Fitting an antibody to a Burkholderia phage portal protein

This site on a Burkholderia phage portal protein mixes greasy side chains with charges of both signs. A binder must cover the former without stripping water from polar groups it cannot pair. Every structure and outcome here is computed, and no experiment backs the verdicts on binding.

Target: MSAAACILYSDVPERLLVSAIRHRDGVTEADLIAFDECPFSGEITETEHGTQIAFPWPRNRTMRHAIGDWLTHHGINFAVVM

Starting antibody Fv: VH: EVQLEQSGAELMKPGASVKISCKATGYVSTFQHIEWIKQRPGHSLEWIGEIIIETGYTYYNEKVKGKVTFTADASSNTAYMQLSSLTSEDSAVYYCARRVDLTYYWGQGTTLTVSS VL: DIELTQSPATLSVTPGDSVSLSCRASQSIDIKLHWYQQKSHESPRLLIKYANKLESGIPSRFSGSGSGTDFTLSINSVETEDFGVYFCQQVNEKPLTFGGGTKLDIK

Modelled complex:
């Protein structure tokens, strides 16, 4: 199972939402959101506790640090879910 | 001062392949999203898709699947678009573009002419 | 895919006239619409971003309005350098799409 870095949609600064672009994965049909200069698109899911976004948390350390650093740079709290 | 420099005009025959380049200079961010846009003479603009130079992640407009392949060379900050099995429908100006700080920067365009 | 319909297709005016160009989206795109000007043999030039934000360096006679599905580009007192084709672009979802354009001609 792939790990994910999960955030609450409500924790995303509005300035990032202004330029965000939605898309649907052509294979999985996952509802995705792409943020400016972010290394990955995140998958949007609706939960009983609100809208969440899940980013890949890859095994490659450099790419994992890239997404972690992006989230931290923008002040977005995240949890890694296995 | 973001700048996008594209390779020069191409004259090609039907059935051939061509590769167009787009080099990003000036401001260099950690993850550069390069978009490609097609414009046939007298037509509107058509978004082809995008590549992230540093990761190689690509997204293609469904209308161009099988026609277009994006690649990139992170060490030279250059994105490439390859068009295969050329037909007259591929004759167009091709632009690359990049979004930085809520604005869009465009390359100068590369004119592709496919004639028999 | 989100379809953008621009009208009119062509608009003939005299310098000094004020004009409005329409762009209608096939579904709501909130404010995620850009306007471009394109002159012959040139790259598109960004005029308005996110429905109503004037791009740096663009004259204040250009303005944008609208949200959801109906958007307007206004040019107050058209100048000779404003003639060309105007495109709208939605940036709400991929694939990004453009309108068919409105050609602004000198009368």
């Amino acid at each position: 199972m792939s790990a994910a870095a999960c955030i609450l949609y409500s924790d995303v600064p509005e300035r990032l939402l202004v330029s965000a672009i939605r898309h649907r994965d052509g294979v999985t049909e996952a509802d995705l959101i792409a943020f400016d200069e972010c290394p990955f698109s995140g998958e949007i899911t609706e939960t009983e506790h609100g809208t969440q976004i899940a980013f890949p948390w890859p095994r490659n350390r450099t790419m994992r640090h890239a997404i972690g650093d992006w989230l931290t740079h923008h002040g977005i709290n995240f949890a890694v879910v296995m | 001062e973001v700048q996008l420099e594209q390779s020069g005009a191409e004259l090609m025959k039907p059935g051939a392949s061509v590769k167009i380049s787009c080099k990003a200079t000036g401001y260099v961010s950690t993850f550069q999203h390069i978009e490609w846009i097609k414009q046939r003479p007298g037509h509107s603009l058509e978004w082809i898709g995008e590549i992230i130079i540093e990761t190689g992640y690509t997204y293609y407009n469904e209308k161009v699947k099988g026609k277009v392949t994006f690649t990139a060379d992170a060490s030279s900050n250059t994105a490439y678009m390859q068009l295969s099995s050329l037909t007259s429908e591929d004759s167009a100006v091709y632009y690359c573009a990049r979004r930085v700080d809520l604005t869009y920067y465009w390359g100068q365009g590369t004119t592709l002419t496919v004639s028999s | 895919d989100i379809e953008l319909t621009q009208s009119p297709a062509t608009l003939s005016v005299t310098p000094g006239d004020s004009v409005s160009l329409s762009c209608r989206a096939s579904q709501s795109i909130d404010i995620k619409l850009h306007w471009y000007q394109q002159k012959s043999h040139e790259s598109p030039r960004l005029l308005i971003k996110y429905a109503n934000k004037l791009e740096s360096g663009i004259p204040s006679r250009f303005s944008g309005s609208g949200s959801g599905t109906d958007f307007t580009l206004s040019i107050n007192s058209v100048e000779t350098e404003d003639f060309g084709v105007y495109f709208c672009q939605q940036v709400n979802e991929k694939p990004l799409t453009f309108g068919g354009g409105t050609k602004l001609d000198i009368k």

The site runs from a short helix (L17 to S19) into a strand (I21 to R24), and includes an acidic loop (F35 to F40). Binder residues are marked HC (heavy chain) or LC (light chain), numbered sequentially along each chain; unmarked residues are the target's. Each mutant is compared with the parent, the best design so far.

What does LC K32Y+Y50T do at the helix? LC K32 hydrogen-bonds to the backbone of L17 and A20, while LC Y50 lies against V18 and S19. The mutant is predicted to bind much worse, and the model cannot place it reliably. Losing either the lysine's amine or the aromatic cover could be responsible.

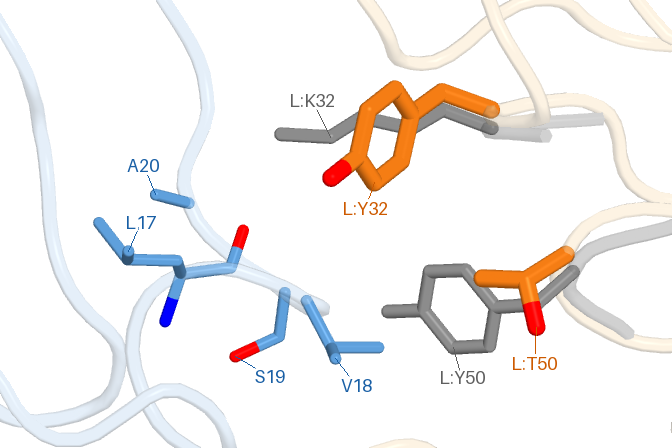
LC K32Y+Y50T overlaid on the parent's pose near L17 to A20, with old side chains gray, new ones orange and target residues blue. Dashes in these pictures mark polar contacts in a single prediction; the text goes by what most predictions agree on, which may be fewer bonds.

How does LC N92Y+E93I fare along the strand? In CDR-L3, LC N92 pairs backbone to backbone with R22, and LC E93 rests against that arginine. The result is a predicted gain, making this the parent. Both contacts persist, and HC F31 takes over from HC T55 in touching M63. Isoleucine may suit the arginine's hydrocarbon stem, though the two edits cannot be separated.

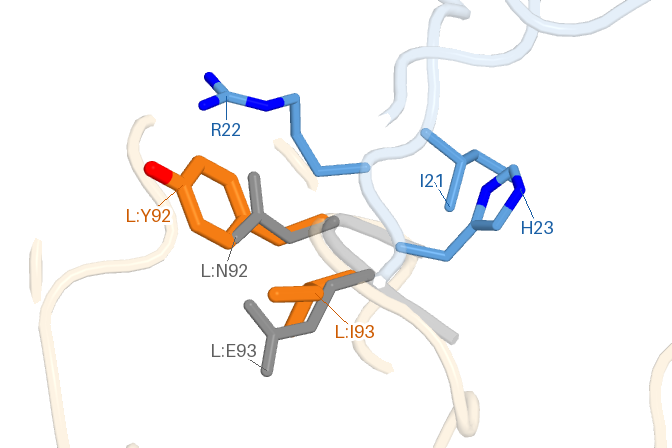
LC N92Y+E93I beside I21, R22 and H23.

What about LC V91L next door? The valine only grazes A20 and I21. This mutant scores above the parent and replaces it. Leucine makes equally faint contact, so the interface offers no explanation; it may support the loop from within.

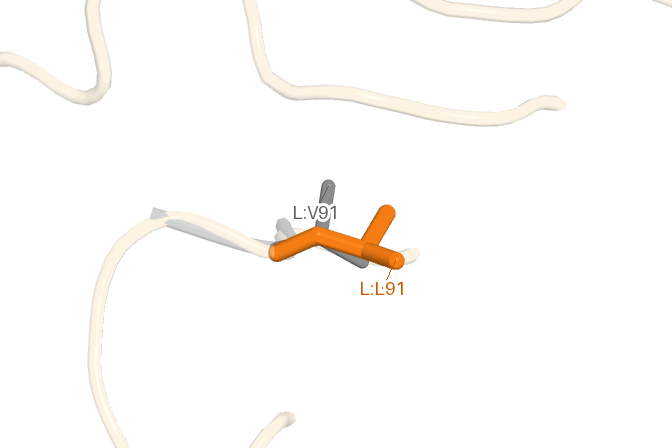
LC V91L, with no target residue close enough to draw.

What happens with HC F31P and LC Y50G+Y92P? HC F31 sits against the acidic loop and A66, LC Y50 covers the helix, and LC Y92 pairs with the R22 backbone. The predicted loss is large, with no trustworthy complex. Three aromatic rings vanish together, and proline, lacking an amide hydrogen, may also upset backbone pairing.

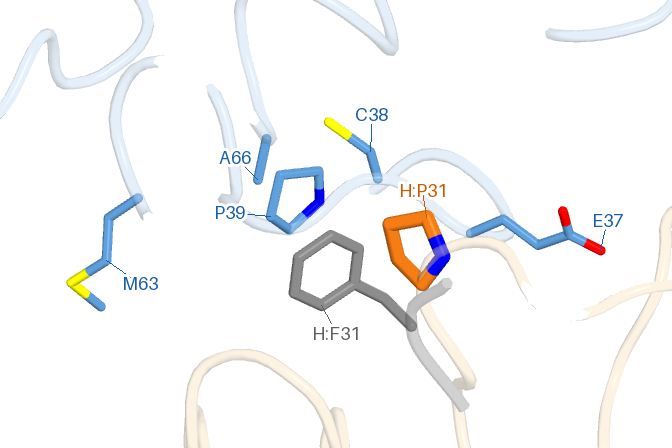
HC F31P with E37, C38, P39, M63 and A66.

How do HC S29V and LC K32N change things? The serine hydrogen-bonds to E37, and the lysine to the L17 and A20 backbone. This mutant is expected to be a much weaker binder. Valine touches E37 without bonding, asparagine bonds to the V18 backbone instead, and the salt bridge from HC R99 to D36 disappears. Asparagine may be too short to stand in for lysine, although it is not tested alone.

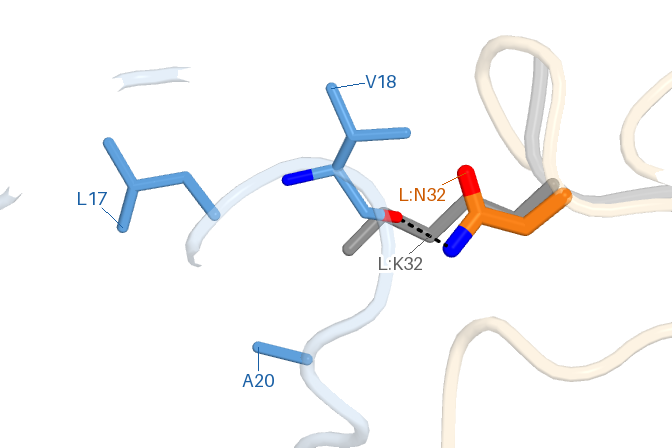
LC K32N near L17, V18 and A20.

Where does LC Y50W+K94H land? LC Y50 contacts V18 and S19; LC K94 lies along I21 and H23 and pairs with the R22 backbone. It scores far below the parent. Tryptophan keeps the helix contacts, while histidine keeps I21 and the pairing but loses H23. HC Y59 gains a hydrogen bond to H23, and HC S29 loses its bond to E37. These modest shifts do not clearly explain so large a drop.

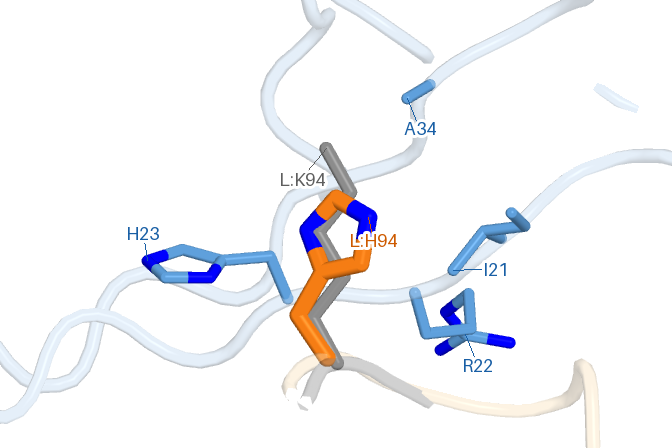
LC K94H with I21, R22, H23 and A34.

What does LC K94A do alone? It trims the long side chain lying along I21 and H23. The mutant is predicted to bind worse. Alanine retains the backbone pairing and H23 but lets go of I21. New hydrogen bonds, from HC E50 to H23 and HC Y59 to the R24 backbone, do not compensate. Lysine's long, flexible stem probably helps by spanning both strand residues, which neither replacement does.

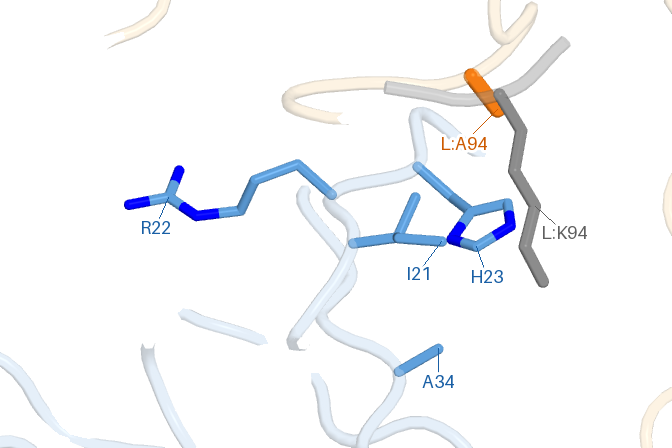
LC K94A with I21, R22, H23 and A34.

How does HC H33K+Y57I compare? HC H33, in CDR-H1, hydrogen-bonds to the C38 backbone, and HC Y57, in CDR-H2, just brushes H23. The prediction is about level, so the parent stays. Lysine gives up the bond and merely skims A34, while isoleucine finds F40. A hydrophobic gain may be offsetting a polar loss.

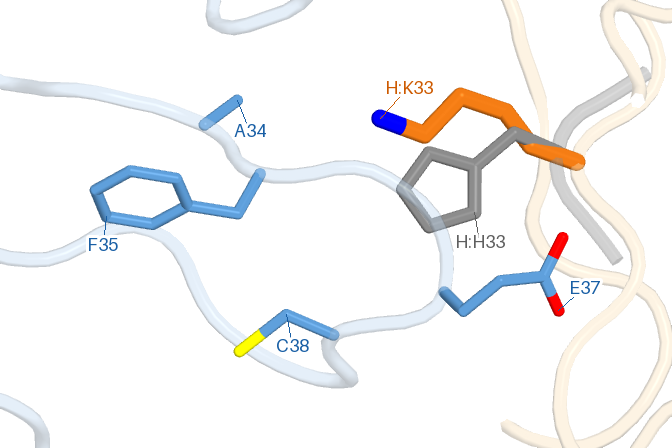
HC H33K near A34, F35, E37 and C38.

And HC H33Y+T55N+Y57I? The old residues are the histidine bonded to C38, a threonine near M63 and the tyrosine at the edge of H23. This combination is predicted to bind better and becomes the parent. HC Y33 keeps the C38 backbone bond, HC N55 adds one to the P39 backbone, and HC I57 again meets F40. HC F31 picks up C38 and HC R99 picks up I21, while HC S29 stops bonding to E37. Since both mutants carry HC I57, the difference probably comes from pairing with the loop's backbone, through HC Y33, HC N55 or both.

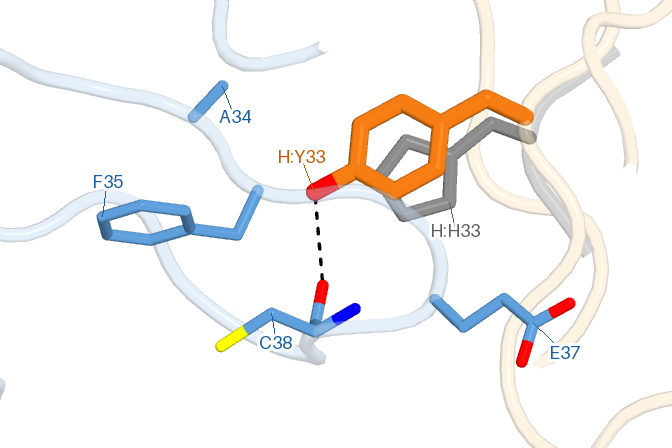
HC H33Y near A34, F35, E37 and C38.

What comes of HC I52V+L102I? HC I52 lightly touches C38 and P39, and HC L102, in CDR-H3, leans on V18 and S19. The mutant scores below the parent. Valine has no lasting target contact, HC I102 keeps both helix contacts, and the HC R99 salt bridge is lost despite new backbone hydrogen bonds nearby. Shortening HC I52 may leave a gap, but either edit could be at fault.

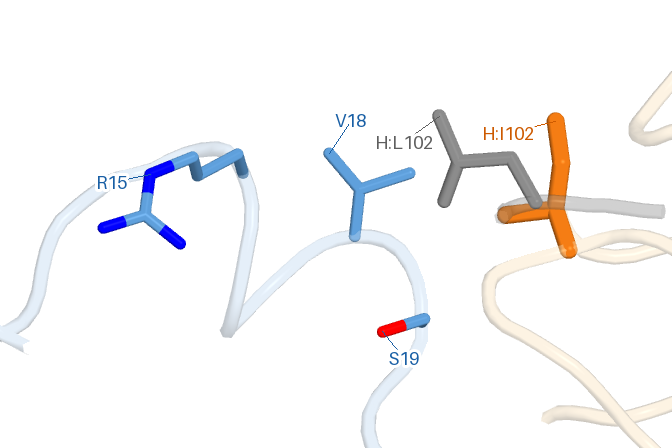
HC L102I with R15, V18 and S19.

What is the effect of HC S29L with LC Y92V? The serine now simply rests against E37, and the tyrosine pairs with the R22 backbone. Predicted binding is essentially unchanged, and the parent is kept. Both contacts survive, as suits interactions that need no particular side chain. Elsewhere, the HC Y33 bond and HC R99 salt bridge drop out, while HC D101 forms a backbone hydrogen bond to D36, bringing like charges close.

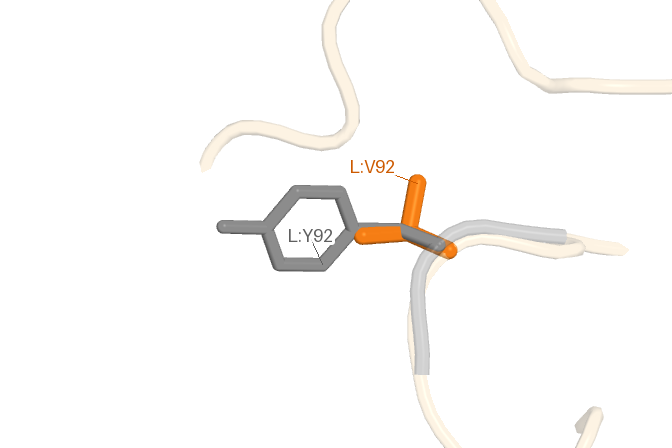
LC Y92V, with no target residue close enough to draw.

How does LC L96F play out? The leucine, in CDR-L3, nestles against I21. The mutant is expected to be a far weaker binder, and no dependable docking emerges. This single edit keeps the position hydrophobic, so the likely problem is shape: a rigid ring may not fit where leucine does.

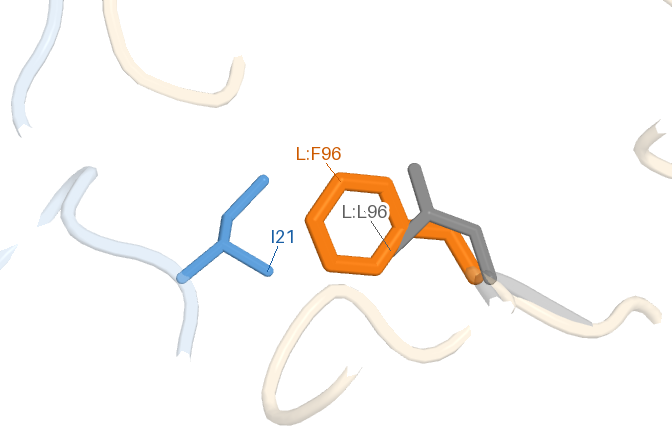
LC L96F overlaid on the parent's pose beside I21.

What follows from HC L102S and LC I93D? The leucine covers V18 and S19, and the isoleucine flanks R22. Together they give a predicted loss. Serine retains only glancing contact with S19 and D36, and aspartate forms no salt bridge with R22, hardly reaching the strand. Both spots seem to favor hydrocarbon bulk, though their contributions cannot be separated.

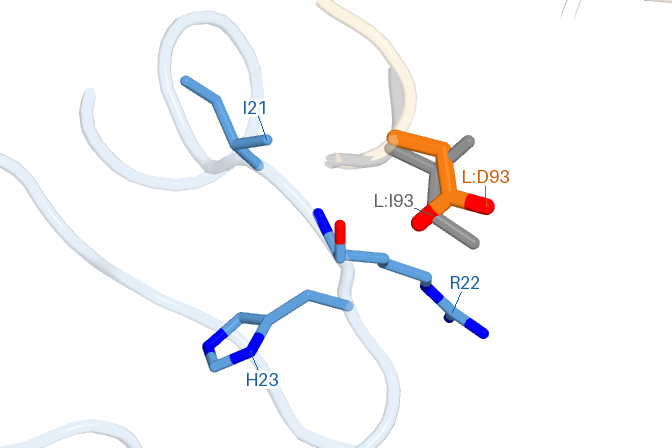
LC I93D beside I21, R22 and H23.

How do HC I57V+Y59E and LC Y50H fare? The original residues contact F40, H23 and the helix, respectively. The mutant is predicted to bind far worse. Valine falls away from F40, histidine keeps V18 but loses S19, and the HC R99 salt bridge goes. Glutamate gains a hydrogen bond to H23, which apparently cannot repay the thinner packing.

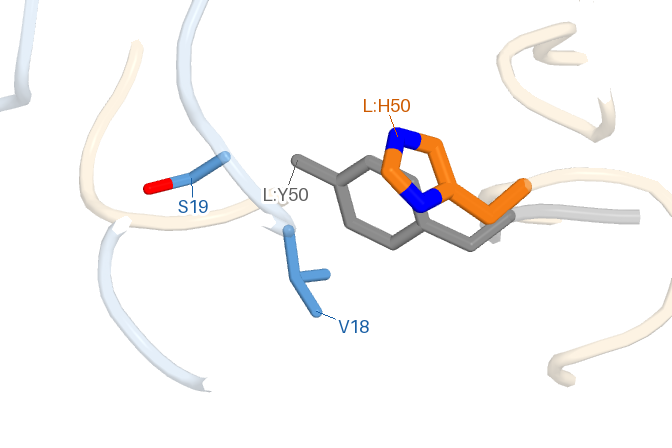
LC Y50H with V18 and S19.

What does HC L102I do by itself? It moves the branch point of the side chain facing V18 and S19. The mutant scores about the same as the parent, which stays. Isoleucine holds S19 but not V18, and the HC R99 salt bridge again gives way to backbone hydrogen bonds. This points to HC I52V as the likelier cause of the earlier paired loss, and suggests the salt bridge is replaceable.

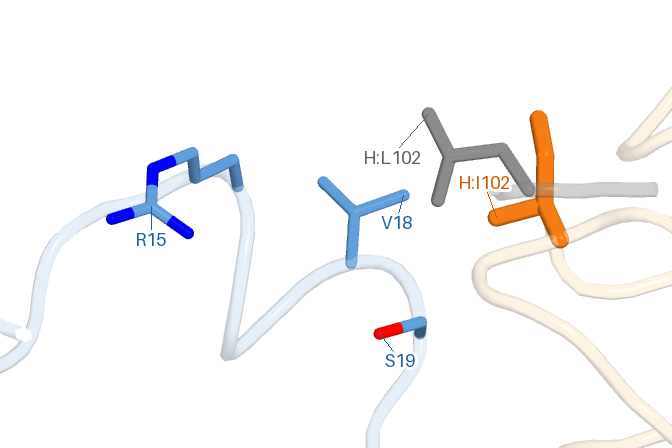
HC L102I with R15, V18 and S19.

The best design carries HC H33Y+T55N+Y57I and LC V91L+N92Y+E93I. It has a confidently modelled interface and is predicted to bind far better than the start.

Final design: VH: EVQLEQSGAELMKPGASVKISCKATGYVSTFQYIEWIKQRPGHSLEWIGEIIIENGITYYNEKVKGKVTFTADASSNTAYMQLSSLTSEDSAVYYCARRVDLTYYWGQGTTLTVSS VL: DIELTQSPATLSVTPGDSVSLSCRASQSIDIKLHWYQQKSHESPRLLIKYANKLESGIPSRFSGSGSGTDFTLSINSVETEDFGVYFCQQLYIKPLTFGGGTKLDIK

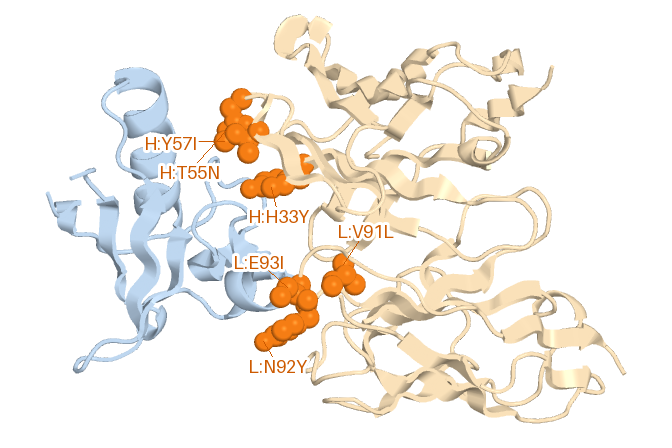
The final complex, with the target pale blue, the binder pale orange and changed side chains as orange spheres.

The predictions favor a binder that pairs with this target's backbone and covers its side chains with well-fitted hydrocarbon. Along the strand, that means backbone bonds to R22 from LC 92 and 94, leucine at LC 91 and 96, isoleucine at LC 93 and a long lysine at LC 94. At the helix, they favor LC K32, LC Y50, and leucine or isoleucine at HC 102. At the acidic loop, they favor hydrogen-bond donors at HC 33 and 55, aromatic HC F31, and isoleucine at HC 52 and 57, with HC Y59 covering nearby H23.

The clearest things to avoid are a ring at LC 96 and alanine at LC 94. Every mutant that alters LC K32 or LC Y50 also scores far below its parent, though always alongside other edits. Opposite charge is no shortcut either: neither lysine near the acidic loop nor aspartate beside R22 comes with a predicted gain.